# Fitting a nanobody to the flagellar protein FlgN

The surface this nanobody covered on FlgN, a bacterial flagellar protein, was mostly helical, with leucines and a cysteine set among charged and polar side chains. Nothing was measured at the bench: every structure and every effect on binding was computed.

Target sequence: MKSVRGEFVRKLGCLRLELQHLEESLRTNNLSGIEDQSRSIQDLLLDLVKQQRKLTRAEQLSLRPRFASLREDALHSLEVARRILDDSLEAMLVLVKSVQETSGYGRDAQGTSIMVDRKA

Starting nanobody: EVQLQASGGGLVQAGGSLRLSCAASRSLSSFRRMGWYRQAPGKQRELVASISSGGSTYYPDSVKGRFAISRDNAENTVYLQMNSLKPEDTAVYYCNTYDYDADLFWGQGTQVTVSS

Structure prediction before any mutation:
């Protein structure tokens, strides 16, 4: 039987690992992975909040460096996710512009559908 | 209750290969994450490979490129292929799973010994 503190530390490790998997899912556009890791992170956080209440004050204080380390890892993961999202948005904007330019059904100033000559 | 049975350890020469297996008593689809950890004498248990339900994998730098985690849902088994083994890979290897209720499960260890 493992101690409450020991189990708490192991679940903090699991949370850090889920963040690492989330970064990989973001880099590879693995949408099911992003959904799975996001739900896992939420479930772990809710469970850790409940378990934190079972720790003594001394145990909570001894874990402060681990919380600080996890916060830095989470901030890093958020920055990676932000950069990937920005890149994906830029790619989508380029695609939308490309589709509009190759569409045969643009609109003129009068709102009439027209066939526009396209150069491939 | 979930039972995880790790096997496939043994003695191998440096540069050699081993494949570890972890058979689960429950469908692998019931787990969010499966992984392999190792613990050398006098050291803390450390992660060596992890695979998520979506197939994403993670490896620390110490084993990246040498170890590969995989799974076979039909056999309810997770594998760790270990190549280019080094004496510092000597440890007891444990498989572990994490389910959708945030519960952790650990298997019994299997000894891997890499001689120089």
């Amino acid at each position: 039987m493992k101690s409450v503190r020991g189990e708490f530390v192991r679940k903090l490790g699991c949370l850090r690992l889920e963040l690492q998997h989330l970064e990989e899912s973001l880099r590879t556009n693995n949408l099911s992975g992003i959904e799975d890791q996001s739900r896992s992170i939420q479930d772990l956080l809710l469970d850790l909040v409940k378990q934190q209440r079972k720790l003594t004050r001394a145990e909570q204080l001894s874990l402060r460096p681990r919380f600080a380390s996890l916060r830095e890892d989470a901030l890093h993961s958020l920055e990676v996710a932000r950069r990937i999202l920005d890149d994906s948005l830029e790619a989508m904007l380029v695609l939308v512009k490309s589709v509009q330019e190759t569409s045969g059904y643009g609109r003129d100033a009068q709102g009439t559908s027209i066939m526009v000559d396209r150069k491939a | 209750e979930v039972q995880l049975q790790a096997s496939g350890g043994g003695l191998v020469q440096a540069g050699g290969s081993l494949r570890l297996s972890c058979a689960a008593s429950r469908s692998l689809s019931s787990f969010r994450r499966m992984g392999w950890y190792r613990q050398a004498p006098g050291k803390q248990r450390e992660l060596v490979a992890s695979i998520s339900s979506g197939g994403s994998t993670y490896y620390p730098d110490s084993v990246k490129g040498r170890f590969a985690i995989s799974r076979d849902n039909a056999e309810n088994t997770v594998y760790l292929q270990m190549n280019s083994l080094k004496p510092e890979d000597t440890a007891v290897y444990y498989c572990n799973t994490y389910d959708y209720d945030a519960d952790l499960f650990w298997g019994q260890g299997t000894q891997v010994t890499v001689s120089s």

Residues are numbered sequentially along each chain, not by an antibody scheme, and all changes were made in the nanobody. Each design was built on, and compared with, the best so far, called the baseline. The first baseline was the starting nanobody, which the model could not place reliably on FlgN.

Design 1. Variant S50->G/G54->R/S56->P, scored against the target, showed a loss in predicted affinity. All three changes lay in CDR2, the second binding loop. Glycine loosens a backbone and proline restricts it, but with neither version reliably docked, no contact explained the loss.

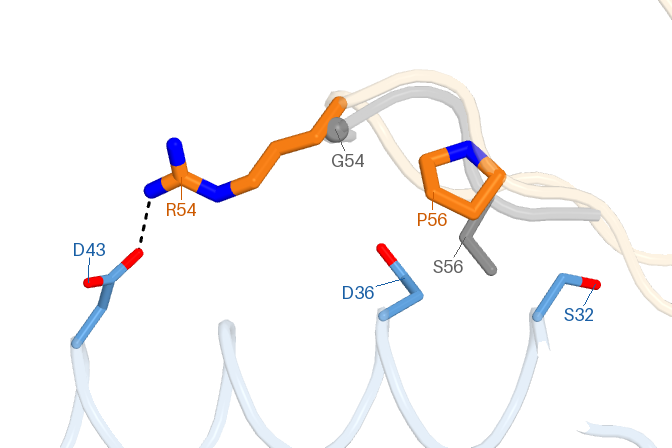
S56->P and G54->R near target S32, D36 and D43, with the old binder laid onto the new pose, old side chains in gray, new ones in orange and target residues in blue. Each close-up shows one of several predicted models, with close polar atoms joined by dashes; the text follows the consensus of the predictions, so the two can differ.

Design 2. The D101->S change was predicted to be about neutral for binding. Removing this negative charge from CDR3 left the placement unresolved, and the baseline stayed.

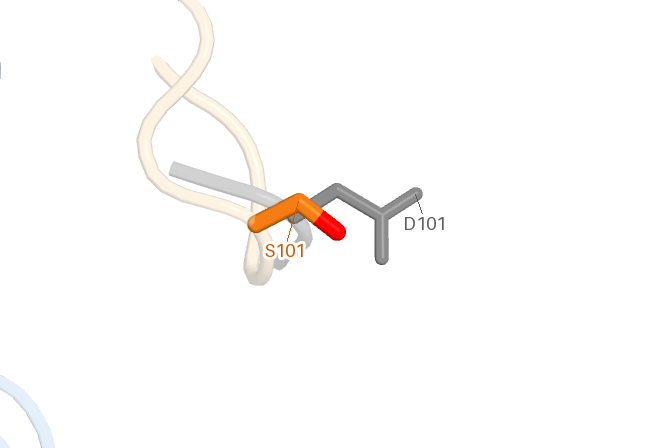
D101->S, with the old binder laid onto the new pose and no target residue near enough to draw.

Design 3. Model output for S52->T/G54->R indicated impaired binding. Again there was no trustworthy interface to inspect. Both losses so far included arginine at 54, though never alone.

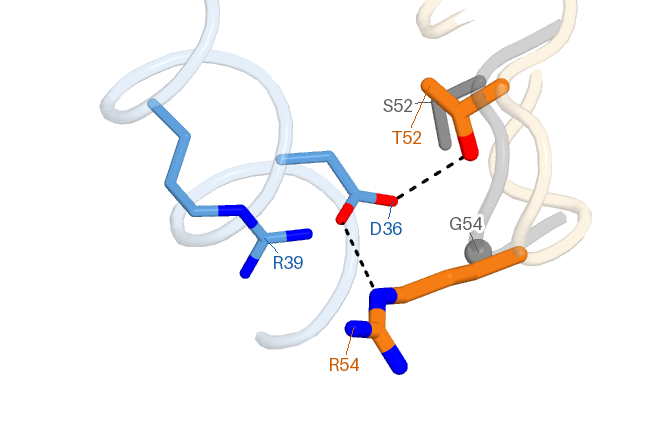
G54->R and S52->T near target D36 and R39, with the old binder laid onto the new pose.

Design 4. Variant R33->I/S56->A showed a gain in predicted affinity and became the baseline. The nanobody now had a defined position: I33 in CDR1 rested against target L17 and E18, and the backbone of A56 hydrogen-bonded to target H21. A compact hydrophobic side chain probably suited the leucine better than a long, charged arginine, although the two changes were not separated.

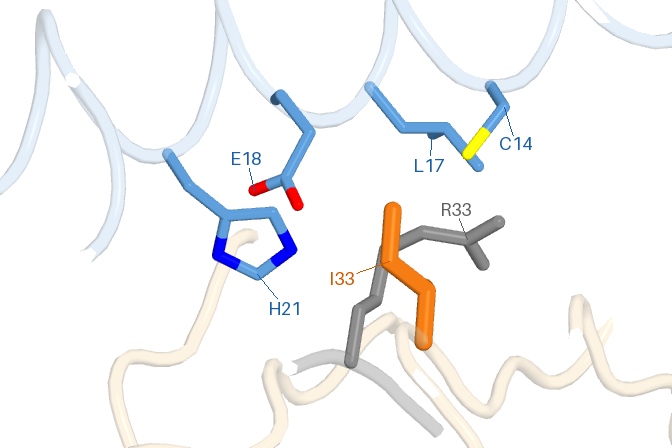
R33->I beside target C14, L17, E18 and H21.

Design 5. The A56->F/Y58->K/D103->T change hurt predicted binding badly, and the placement became uncertain. In the baseline, A56 had bonded to target H21, Y58 had leaned on target Q20, and D103 had formed a salt bridge with target K2 while lying near the like-charged target E7. Any relief from that repulsion was apparently outweighed by added bulk or lost contacts.

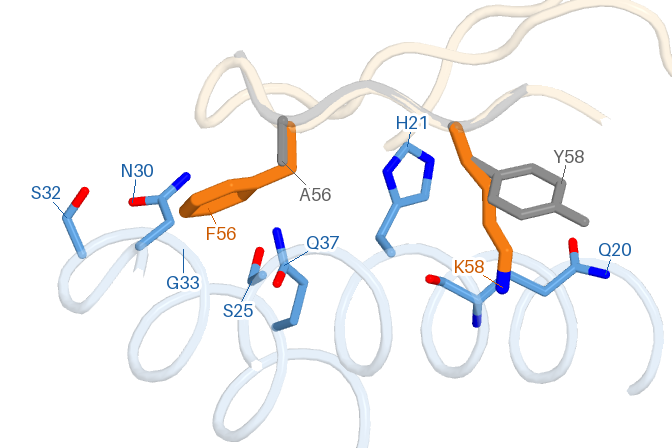
A56->F and Y58->K laid onto the earlier pose, near target Q20, H21, N30 and Q37.

Design 6. Model output for Y58->L indicated improved binding, and the change was kept. Where tyrosine had lain against target Q20, leucine nestled against target Q20, H21 and E24. The smaller, branched side chain seemed to fit this stretch of helix better, enough to offset the loss of the A56 hydrogen bond and of binder Y98's packing against target L17.

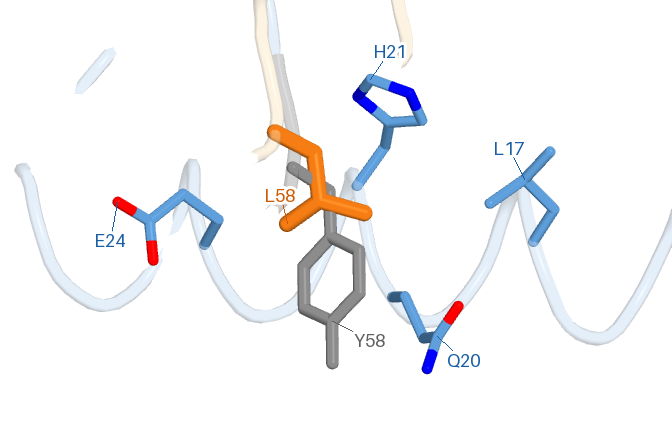
Y58->L beside target L17, Q20, H21 and E24.

Design 7. Variant S50->F/S52->Q/T57->V showed a large loss in predicted affinity and could not be placed reliably. S50 had hydrogen-bonded to target H21, S52 had sat against the same histidine, and T57 had only grazed it and target E24. Larger side chains at 50 and 52 may have crowded the histidine, and phenylalanine has no hydroxyl to continue the bond.

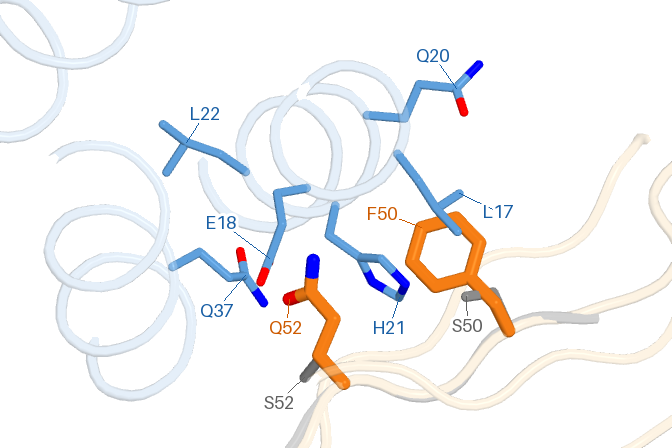
S50->F and S52->Q laid onto the earlier pose, near target L17, E18, H21 and Q37.

Design 8. The I33->N change hurt predicted binding severely. Isoleucine had covered target L17 and E18, whereas with asparagine the model found no convincing arrangement. Because the two are similar in size, this single change suggested that hydrophobic character mattered at 33.

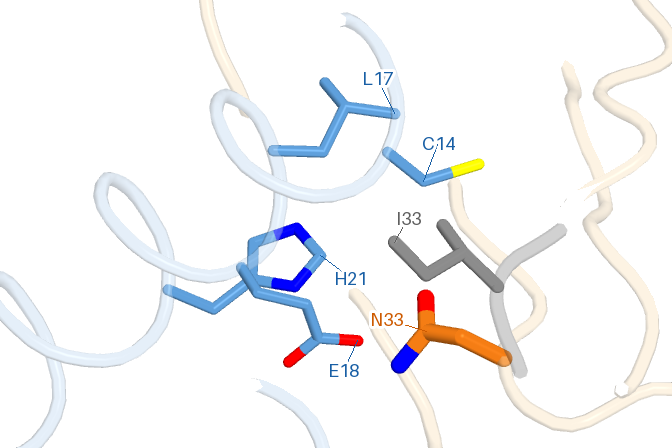
I33->N with target C14, L17, E18 and H21.

Design 9. Model output for S52->T/D99->N/L104->M indicated improved binding, and all three changes entered the baseline. T52 still lay against target H21, M104 took over leucine's contact with target R10, and position 99 had no lasting contact before or after. Elsewhere, binder R32 gained a salt bridge to target D36 while leaving target S40 and L44, and binder Y98 lost its packing against target G13. The new charge pair may have helped, but no single change could be credited.

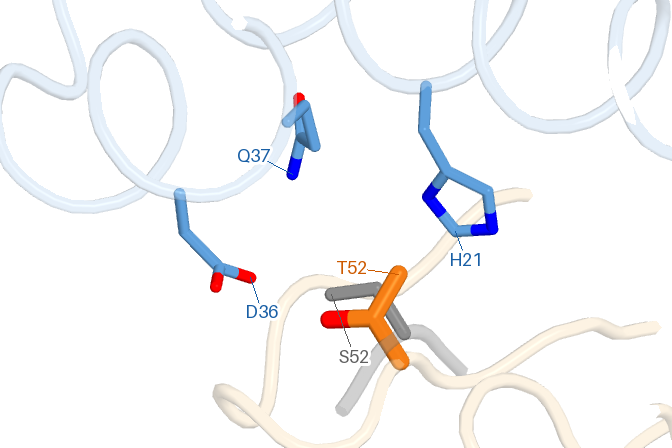
S52->T beside target H21, D36 and Q37.

Design 10. Variant A56->V/Y98->I showed a large loss in predicted affinity, with no dependable docking. In this baseline, A56 only brushed target H21, N30 and Q37, while Y98 in CDR3 lay across target C14 and, once again, L17. Isoleucine may have been a poor substitute for the broad ring, though valine could also have contributed.

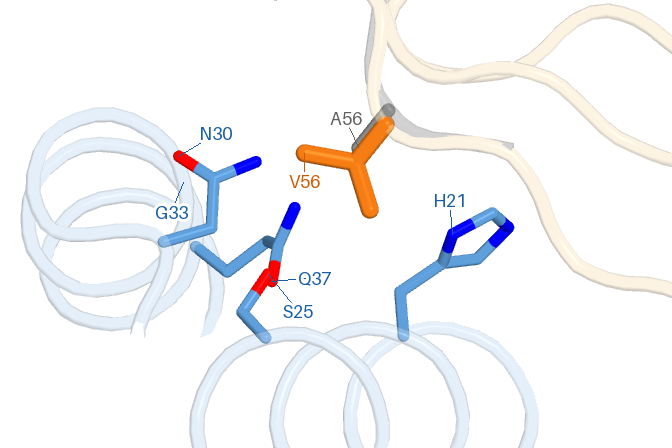
A56->V with target H21, S25, N30, G33 and Q37.

Design 11. The G54->E/L58->W/Y98->V change hurt predicted binding sharply. Glycine had scarcely reached target D36, and glutamate pressed a like charge against it. W58 kept target Q20 and H21 but lost E24, while V98 only skimmed target C14 and L17. Repulsion and poorer packing were both plausible causes.

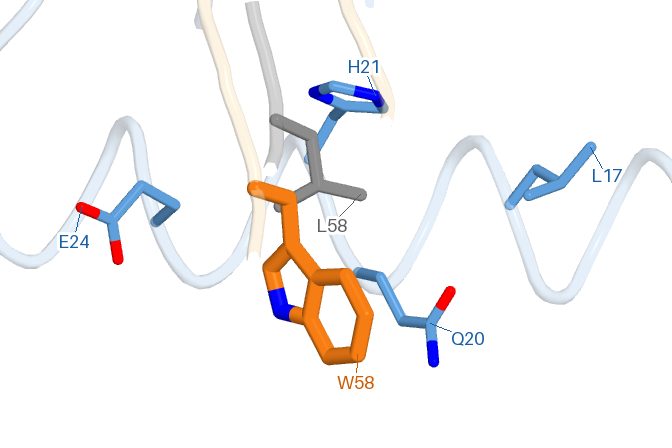
L58->W beside target L17, Q20, H21 and E24.

Design 12. Model output for R32->K/I51->P/T52->A indicated greatly impaired binding and an uncertain placement. R32 had formed salt bridges with target E18 and D36, and T52 had rested on target H21, which I51 touched only lightly. Proline might have distorted the start of CDR2, but its effect could not be separated from the others.

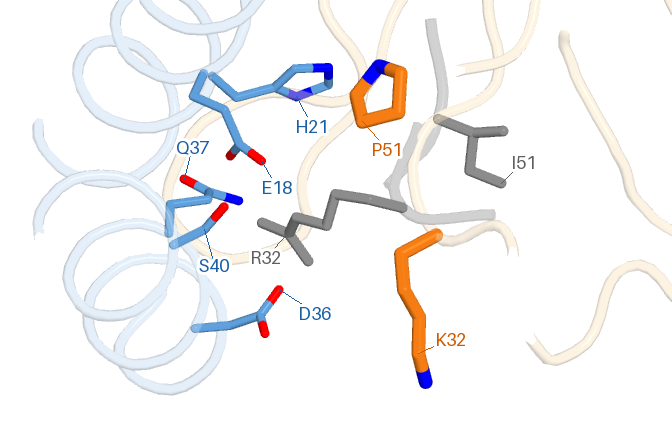
R32->K and I51->P laid onto the earlier pose, near target E18, H21, D36 and S40.

Design 13. Variant R32->K, on its own, showed a large loss in predicted affinity. Lysine kept the salt bridges to target E18 and D36 and added a hydrogen bond to target S40, so its own contacts did not explain the drop. However, binder I33 traded target E18 for H21, and binder A102 lost its packing against target K11 and C14. Arginine's broad, flat tip may have held the nanobody at an angle that suited those other contacts.

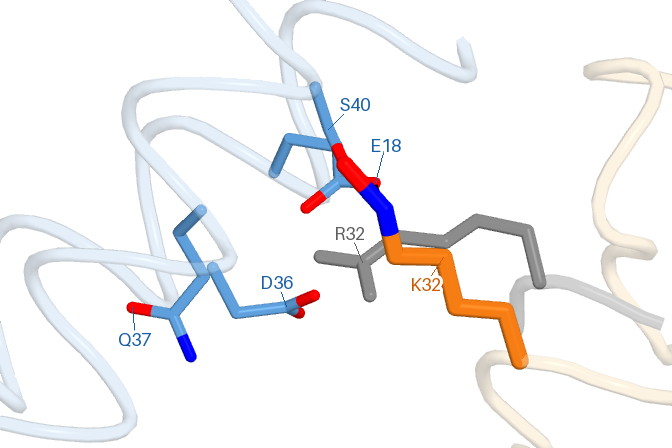
R32->K beside target E18, D36, Q37 and S40.

Design 14. The T52->N/Y98->H change hurt predicted binding badly and left the complex ill-defined. T52 had sat against target H21, and Y98 against target C14 and L17. Both replacements were more polar and perhaps less suited to those packing roles.

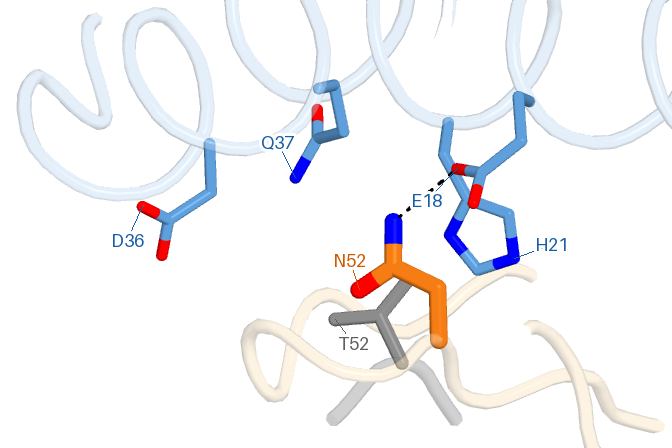
T52->N with target E18, H21, D36 and Q37.

Design 15. Model output for I51->L/Y98->L indicated strongly impaired binding. Position 51 stayed at the fringe of target H21. L98 reached target C14 but no longer L17, and binder A102 slipped off target K11, suggesting a looser fit along CDR3.

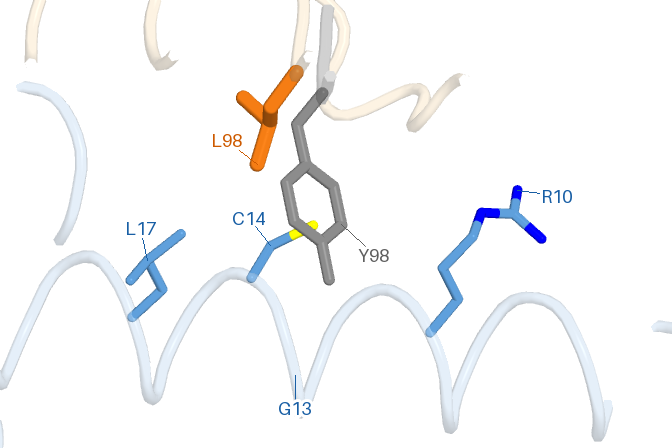
Y98->L beside target R10, G13, C14 and L17.

Design 16. Variant I33->H/G54->L/A102->G showed a large loss in predicted affinity despite some new contacts. H33 kept target L17 and E18, reached target H21 and hydrogen-bonded to that glutamate, while L54 settled against target D36. G102, however, lost alanine's hold on target K11 and C14. The missing methyl group, or the cost of burying polar groups, may have outweighed the additions.

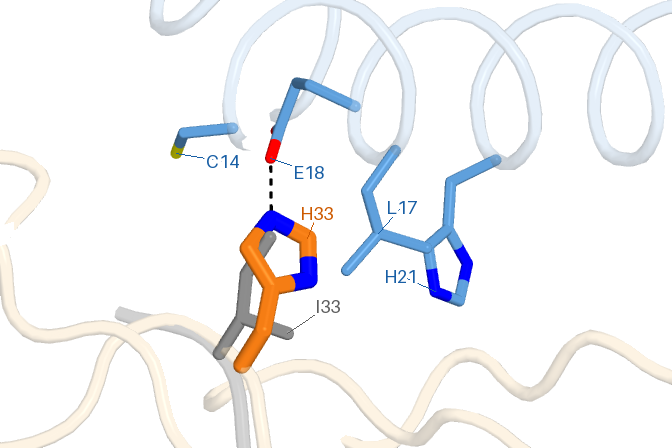
I33->H beside target C14, L17, E18 and H21.

Design 17. The S50->T change hurt predicted binding severely. Threonine preserved the hydrogen bond to target H21 but not serine's close packing against it. Binder R32 swapped its salt bridge with target D36 for a hydrogen bond to the backbone of target S40, and the backbone of binder D101 bonded to target K11. An extra methyl group in a tight space seemed enough to shift the interface.

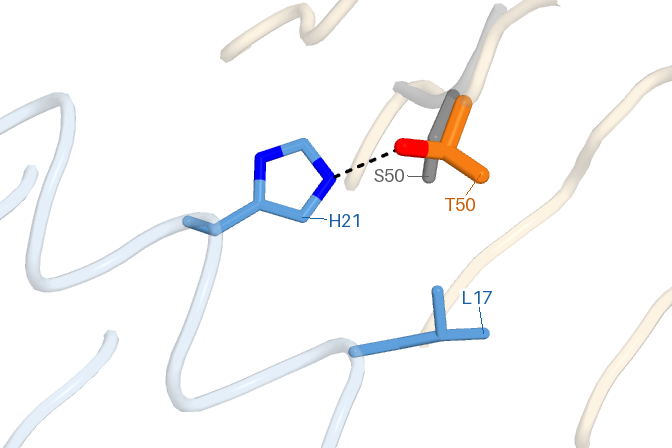
S50->T beside target L17 and H21.

Design 18. Model output for A56->H/Y98->L indicated greatly impaired binding. Where alanine had made only glancing contacts, H56 hydrogen-bonded to target S32 and the backbone of target G33, also resting against that glycine. Binder R32 added packing against target E18, but L98 again fell short of target L17. The shared result with design 15 cast suspicion on the missing tyrosine, without isolating it.

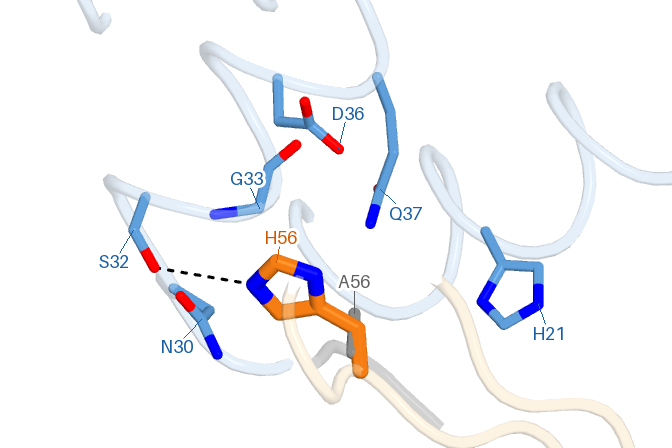
A56->H beside target H21, N30, S32 and G33.

The best design overall was design 9, carrying R33->I/S52->T/S56->A/Y58->L/D99->N/L104->M. Its predicted binding was far better than the starting nanobody's, and its interface was modelled with confidence.

Final sequence: EVQLQASGGGLVQAGGSLRLSCAASRSLSSFRIMGWYRQAPGKQRELVASITSGGATLYPDSVKGRFAISRDNAENTVYLQMNSLKPEDTAVYYCNTYNYDADMFWGQGTQVTVSS

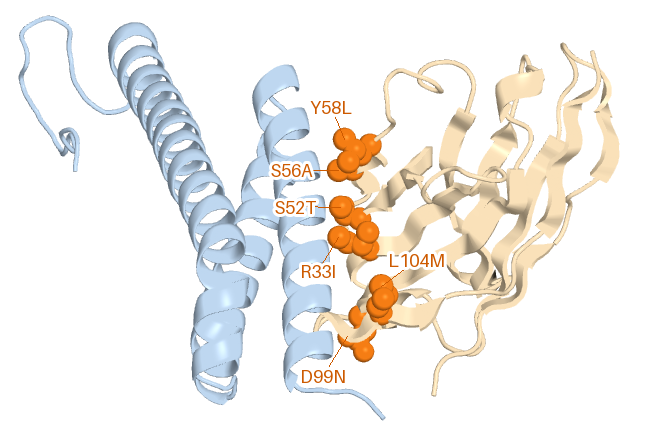
The whole final complex, with FlgN in pale blue, the nanobody in pale orange and side chains that differ from the start as orange spheres.

The predictions favored a binder that laid nonpolar side chains along the target helix: I33 against target L17 and E18, L58 against target Q20, H21 and E24, and Y98 against target C14 and L17. Binder A102 and M104 extended that cover to target K11 and R10. Around target H21, they favored a small hydrogen-bonding serine at binder position 50, with threonine or serine at 52. For charge pairing, they favored arginine at 32 spanning target E18 and D36, accompanied by binder D103 opposite target K2. Like charges remained close between binder D103 and target E7, and between framework K64 and target R27, and neither pair was probed alone.

The clearest things to avoid, each predicted to be costly by itself, were asparagine at 33, lysine at 32 and threonine at 50. Replacing Y98 or enlarging G54 also fared poorly every time, though always alongside other changes. On this surface, the predictions favored side chains of the fitting shape and size over extra hydrogen bonds.